# Fitting a minibinder to UPF0235 protein RF_1332

A tyrosine sits on a helix near the end of UPF0235 protein RF_1332, with acidic residues just before it and greasy ones a turn beyond. This protein is our target, and the binder is a 90-residue minibinder.

Target sequence: MNKFYNYNSSSHQVLLNLKVKPNSKQNLISDFVIINNIPYLKLSIKATPEQGKANEEIINYLAKEWKLSRKDIEIIKGHTNSLKTILIKNIDEDYLNLIINSYIK

Starting binder: GEDEDEDEDEDEEEFEEARANFSLFRVYEKYGGSKAKTVKDAIKAAIKAYKIVKKETGLPASVLKLFMVDIVKLPNPEFAKEVAKALKKQ

Modelled complex:
Amino acid sequence: MNKFYNYNSSSHQVLLNLKVKPNSKQNLISDFVIINNIPYLKLSIKATPEQGKANEEIINYLAKEWKLSRKDIEIIKGHTNSLKTILIKNIDEDYLNLIINSYIK
Amino acid sequence: GEDEDEDEDEDEEEFEEARANFSLFRVYEKYGGSKAKTVKDAIKAAIKAYKIVKKETGLPASVLKLFMVDIVKLPNPEFAKEVAKALKKQ
């Protein structure tokens, strides 16, 4: 089974890849897609892609959905790209694993 | 002022909620949690987690109960209704 995220147990941080679709009817996390052997969690966002609006909405939506602080979520790659990498800080690996497994089907 | 912005009260509340959620998760898992094979075992673990965390936070009981149900849903969505009922009685 492919590893869907990169967790650092010494720092309690994770890198998670997203494939984001802006201008959607609703904010929705769906499932993973494999692109070049890398799993990306698919995410639909209502916001337009312009001027960081989609990036801000991604952070807000994930924080609310996963009960995290917005300050602990950062987009570190792909600010202007549909393929993004986020860093999540101060997160328990077992909690993260339960969240991620809820999207694998 | 420190390094905090105008939205300090909302950020502080969000931080307290995230801490409480993680505490609920850790206690729930300690008492069997996601490994619960019956709804009865999930209820026992959820009530234990709720009572412990309630004593250690200033968040409303209704918020903690909702968070606890959401935690139960992650591994066992089928237990959520009965856990919610049991927590409502607390």

Every structure and outcome here is computed, and none has been confirmed by experiment. Each trial makes one or more changes to the template, meaning the best design so far, and is compared with it.

## Helix 1, helix 3 and a loop

Trial 1 combines Asn21Ile in the binder's helix 1 with Ser34Leu in a loop. The starting design has no reliable placement on the target, so neither original residue has contacts we can name. Set against the template, the variant's predicted binding is inferior. Its placement is also uncertain, and the two changes cannot be judged separately.

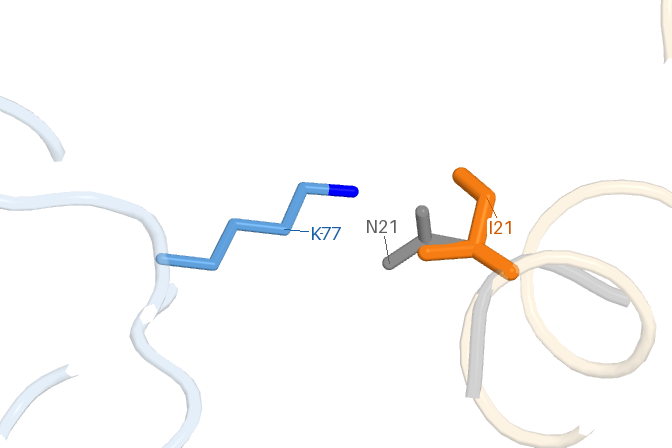
Asn21Ile near target Lys77, with the old binder overlaid on the new pose, the old side chain in gray, the new one in orange and the target's residues in blue. These views use one predicted model apiece and draw its polar contacts as dashes; a bond that most other predictions lack is treated as absent in the text.

Trial 2 makes Phe67Asp, exchanging a helix 3 ring with no known partner for a short acid. By the model's reckoning, the variant is a weaker binder than the template. No dependable contacts emerge to explain why.

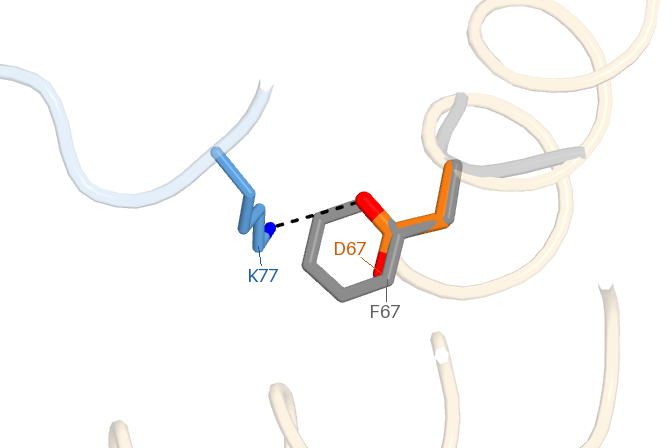
Phe67Asp and target Lys77, with the old binder overlaid on the new pose.

Trial 3, Phe25Trp, enlarges a helix 1 ring whose contacts are likewise unknown. Predicted binding drops. The complex remains too uncertain to show whether bulk is the cause.

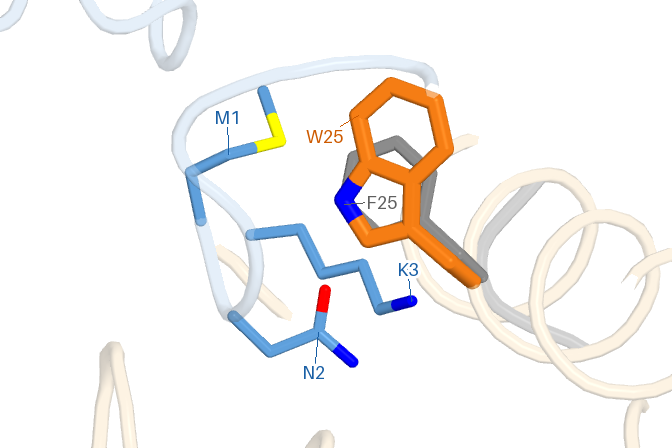
Phe25Trp and target Met1, Asn2 and Lys3, with the old binder overlaid on the new pose.

Trial 4 adds a hydroxyl to the same ring with Phe25Tyr. As a result, computed affinity decreases. Again there is no trustworthy placement to interpret, though neither larger aromatic improves on phenylalanine here.

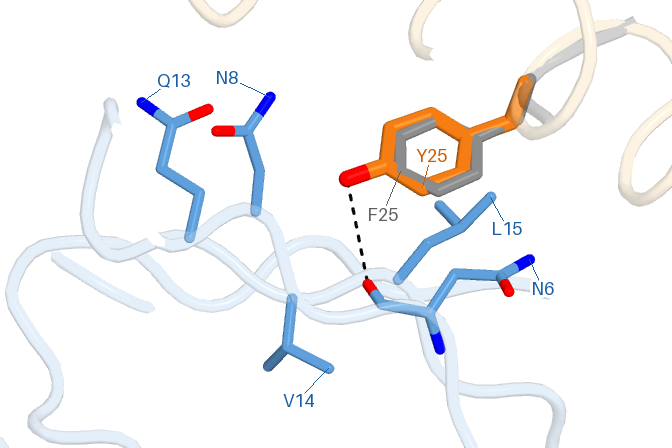
Phe25Tyr and target Asn6, Asn8, Gln13, Val14 and Leu15, with the old binder overlaid on the new pose.

Trial 5, Glu29Val, replaces a helix 1 acid that has no assigned contacts with a branched hydrophobic residue. The binder bearing it is predicted to underperform the template. Valine is less comfortable in helices, which may contribute, but the unsettled pose offers no evidence.

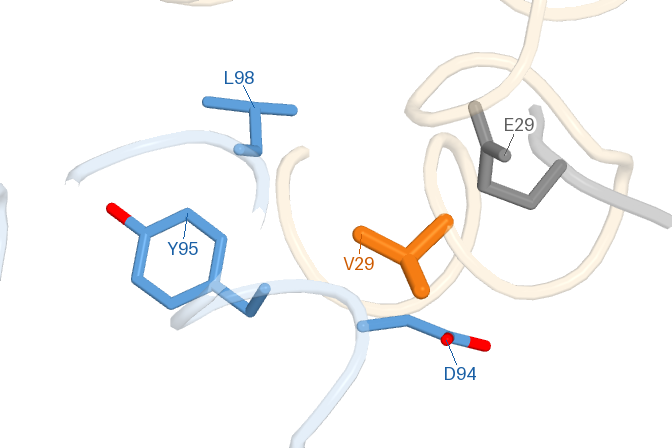
Glu29Val with target Asp94, Tyr95 and Leu98.

## Helix 1 and the target's Ser69 loop

Trial 6, still on the starting design, makes Phe15Ala, trimming another unplaced helix 1 ring to a methyl group. The binder ends up binding better in the prediction. Ala15 just grazes target Ser69, suggesting that a small side chain lets the helix approach a loop that the ring obstructed. Phe15Ala is carried forward.

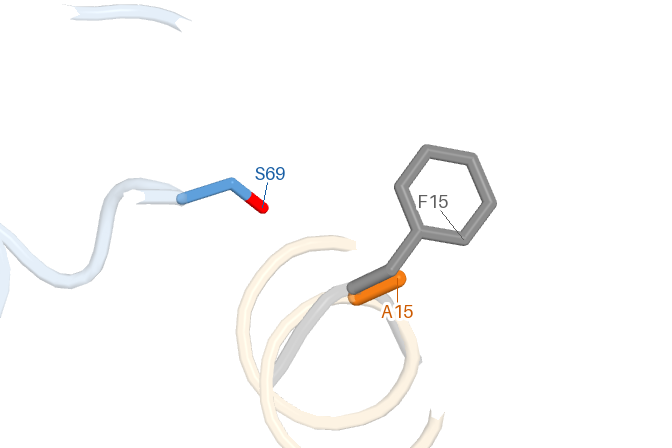
Phe15Ala with target Ser69.

Trial 7 pairs Ala15Thr with Ala18Gln. Both alanines lightly brush target Ser69, and Ala18 also brushes target Lys67. Compared with the template, the variant's modelled binding is far inferior. It no longer settles reliably on the target. Both replacements are larger and may crowd the loop, though this trial cannot divide the blame.

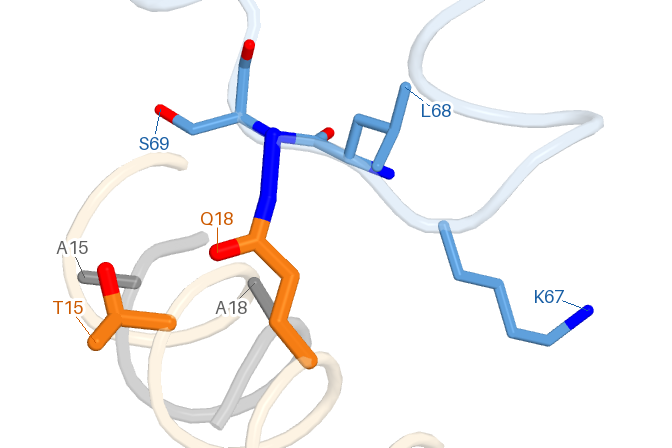
Ala15Thr and Ala18Gln with target Lys67, Leu68 and Ser69.

## Around the target's Tyr95

Trial 8 makes Phe22Gln in helix 1, where the phenylalanine rests against target Leu68 and Tyr95. The model rates this variant a far stronger binder than the template.

Gln22 hydrogen-bonds to the backbone of target Asn90 and Asp92 while lying against Ile91 and Tyr95. Elsewhere, binder Leu74 loses its contact with target Tyr95. The likely reason for the gain is that a loop leaves backbone groups free for hydrogen bonding, which an amide can supply and a phenyl ring cannot. Phe22Gln joins the template.

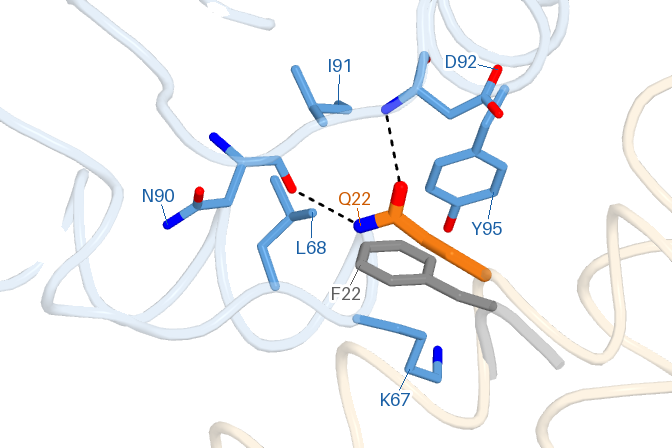
Phe22Gln with target Lys67, Leu68, Asn90, Ile91, Asp92 and Tyr95.

Trial 9 combines Phe25His and Asp70His. Binder Phe25 lies against target Asp94, Tyr95 and Leu98, while Asp70, on helix 3, touches target Lys67 and forms a salt bridge with it. Given both changes, predicted binding rises.

His25 keeps target Asp94 and Tyr95 but lets go of Leu98. His70 meets target Trp66 and Lys67 and hydrogen-bonds to Tyr95. The old salt bridge disappears, as does one between binder Asp11 and target Arg70. Histidine offers both a flat face and polar nitrogens, which may suit this mixed surface. Neither change is tested alone, and both are carried forward.

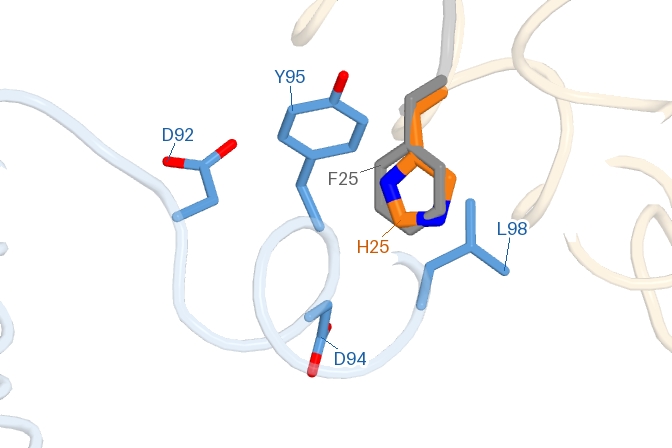
Phe25His with target Asp92, Asp94, Tyr95 and Leu98.

Trial 10 makes Ala15Arg and Gln22Ala. Ala15 skims target Ser69 and Lys71, and Gln22 holds the backbone of target Asn90 and Asp92. With these changes, expected affinity decreases sharply. The binder's placement becomes uncertain. Alanine cannot make the glutamine's side-chain hydrogen bonds, and arginine returns bulk to position 15, so either or both could be responsible.

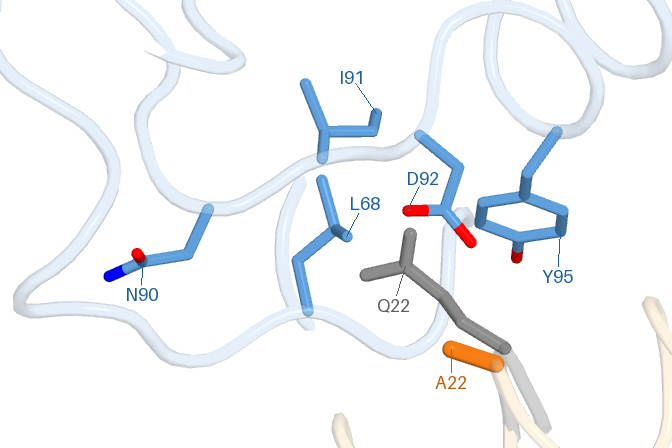
Gln22Ala overlaid on the earlier design's pose, with target Leu68, Asn90, Ile91, Asp92 and Tyr95.

Trial 11 pairs Ala18Leu with Gln22Ser. In the template, Ala18 sits against target Leu68, and Gln22 reaches the target's Asn90 loop and Tyr95. The binder bearing both changes is predicted to underperform the template by a wide margin. No reliable pose remains. Serine may be too short to reach the backbone and leucine too large for its space, but the effects are entangled.

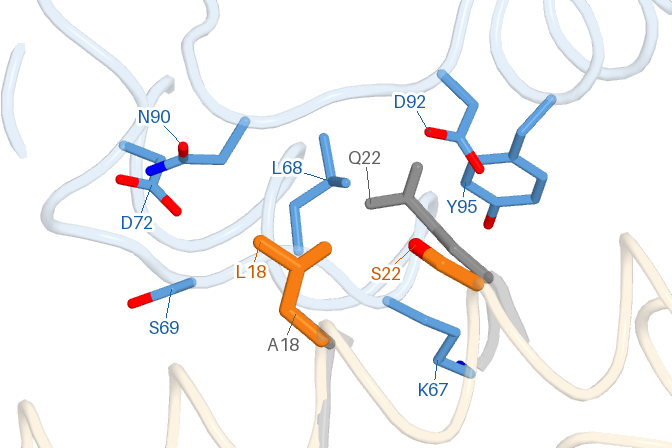
Ala18Leu and Gln22Ser overlaid on the earlier design's pose, with target residues including Leu68, Asn90, Asp92 and Tyr95.

Trial 12 tries His25Val with Leu74Tyr. His25 contacts target Asp94 and Tyr95, and Leu74, on helix 3, nestles against target Leu98 and Ile99. As for this pair, the binder ends up binding worse in the model.

Val25 touches target Tyr95 and Leu98. Tyr74 keeps the leucine's partners, adds target Ser102 and hydrogen-bonds to the backbone of target Glu65. Binder Asp11 regains its salt bridge, but binder His70 loses its hydrogen bond to target Tyr95. Perhaps that central bond is worth more than the additions at the edges, although neither change can be singled out.

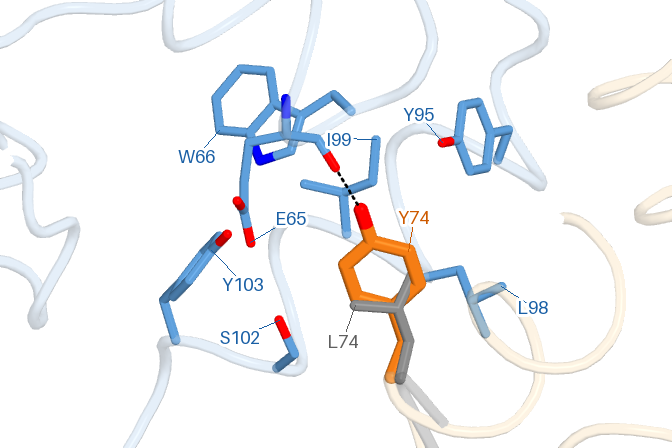
Leu74Tyr with target Glu65, Trp66, Tyr95, Leu98, Ile99, Ser102 and Tyr103.

## Along the target from Lys67 to Arg70

Trial 13 makes Ala18Leu alone, enlarging the methyl group that meets target Leu68. Set against the template, the variant's computed binding is far inferior.

Leu18 spreads across target Lys67, Leu68 and Ser69, and binder His25 picks up target Leu98. However, binder Glu14 loses its contact with target Ser69 and its hydrogen bond to the backbone of target Arg70. The leucine probably props that end of the helix away from the loop. This change could by itself account for trial 11, leaving the cost of serine at position 22 unknown.

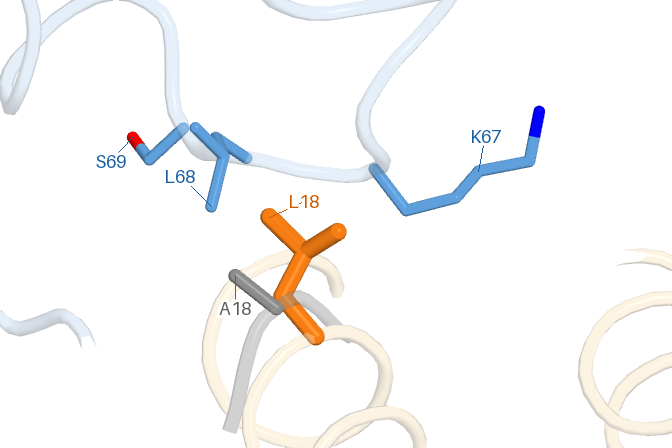
Ala18Leu with target Lys67, Leu68 and Ser69.

Trial 14 combines Glu2Gln and Glu14Thr. Glu2, in a binder loop, has no lasting contact with the target. Glu14 leans on target Ser69 and holds target Arg70 through both a backbone hydrogen bond and a salt bridge. Predicted binding drops.

Gln2 also finds no steady partner, and Thr14 only skims target Ser69 and Arg70, while binder Asp11 pairs with that arginine. Losing the reach and charge of Glu14 is the more plausible cause, though the trial does not isolate it.

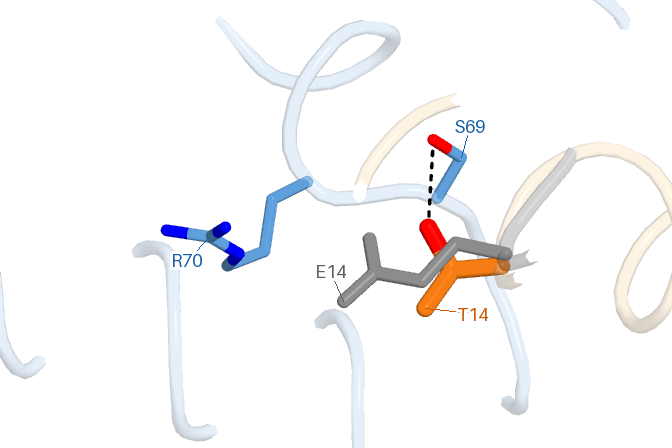
Glu14Thr with target Ser69 and Arg70.

Trial 15 makes Phe67Ile on helix 3, where the binder's ring lies against target Lys67. As a result, modelled affinity decreases steeply.

Ile67 keeps no consistent contact. Binder Asn21 gains a hydrogen bond to the backbone of target Lys67 and a contact with target Tyr95, and binder Asp11 bridges to target Arg70, but these do not compensate. A broad ring probably covers the lysine's hydrocarbon stem in a way the shorter, branched isoleucine cannot.

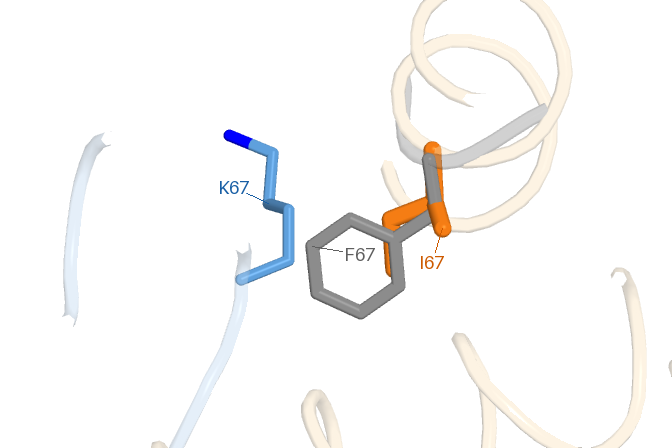
Phe67Ile with target Lys67.

Trial 16 makes Glu10Tyr in helix 1, replacing an acid that forms a salt bridge with target Arg70. The binder bearing it is predicted to perform about like the template. Tyr10 rests against the same arginine, so ring contact may stand in for charge pairing. The template keeps Glu10.

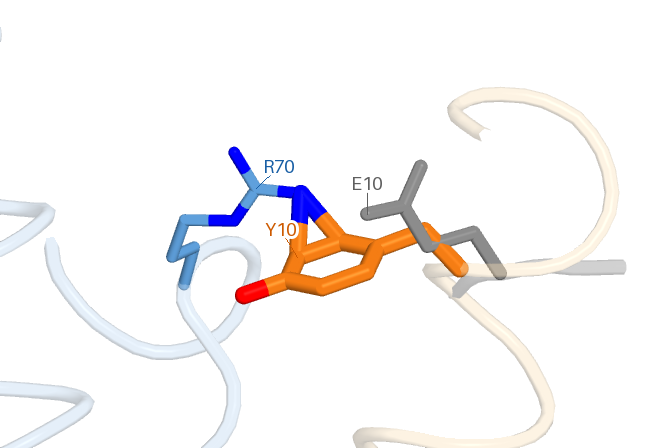
Glu10Tyr with target Arg70.

## The whole interface

The best design is the one from trial 9, carrying Phe15Ala, Phe22Gln, Phe25His and Asp70His. Its predicted binding is far better than the starting design's, and its interface is modelled with confidence.

Final binder: GEDEDEDEDEDEEEAEEARANQSLHRVYEKYGGSKAKTVKDAIKAAIKAYKIVKKETGLPASVLKLFMVHIVKLPNPEFAKEVAKALKKQ

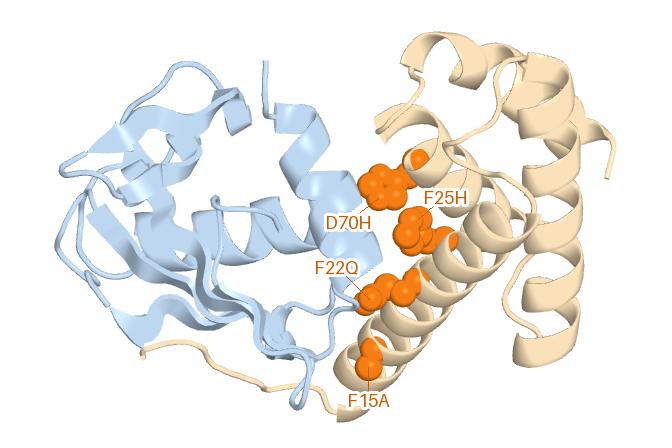
The final complex, with the target in pale blue, the binder in pale orange and side chains that differ from the start as orange spheres.

Around target Tyr95, the predictions favor side chains that can both pack and hydrogen-bond. The clearest case is binder Gln22, which reaches the backbone of target Asn90 and Asp92. Binder His25 and His70 are favored as a pair, with His70 and Asn21 both hydrogen-bonding to the tyrosine. Nearby, binder Arg26 pairs with target Asp92, and binder Leu74 and Pro75 cover the hydrophobic patch at target Leu98, though none of these three is tested alone.

Along target Lys67 to Arg70, the predictions favor small alanines at binder positions 15 and 18, an aromatic ring at 67 and, less certainly, a long acid at 14. Position 10 accepts either glutamate or tyrosine. They argue against adding bulk beside the target's Ser69 loop, removing the ring at binder position 67, or giving up well-placed hydrogen bonds merely to touch more of the surface.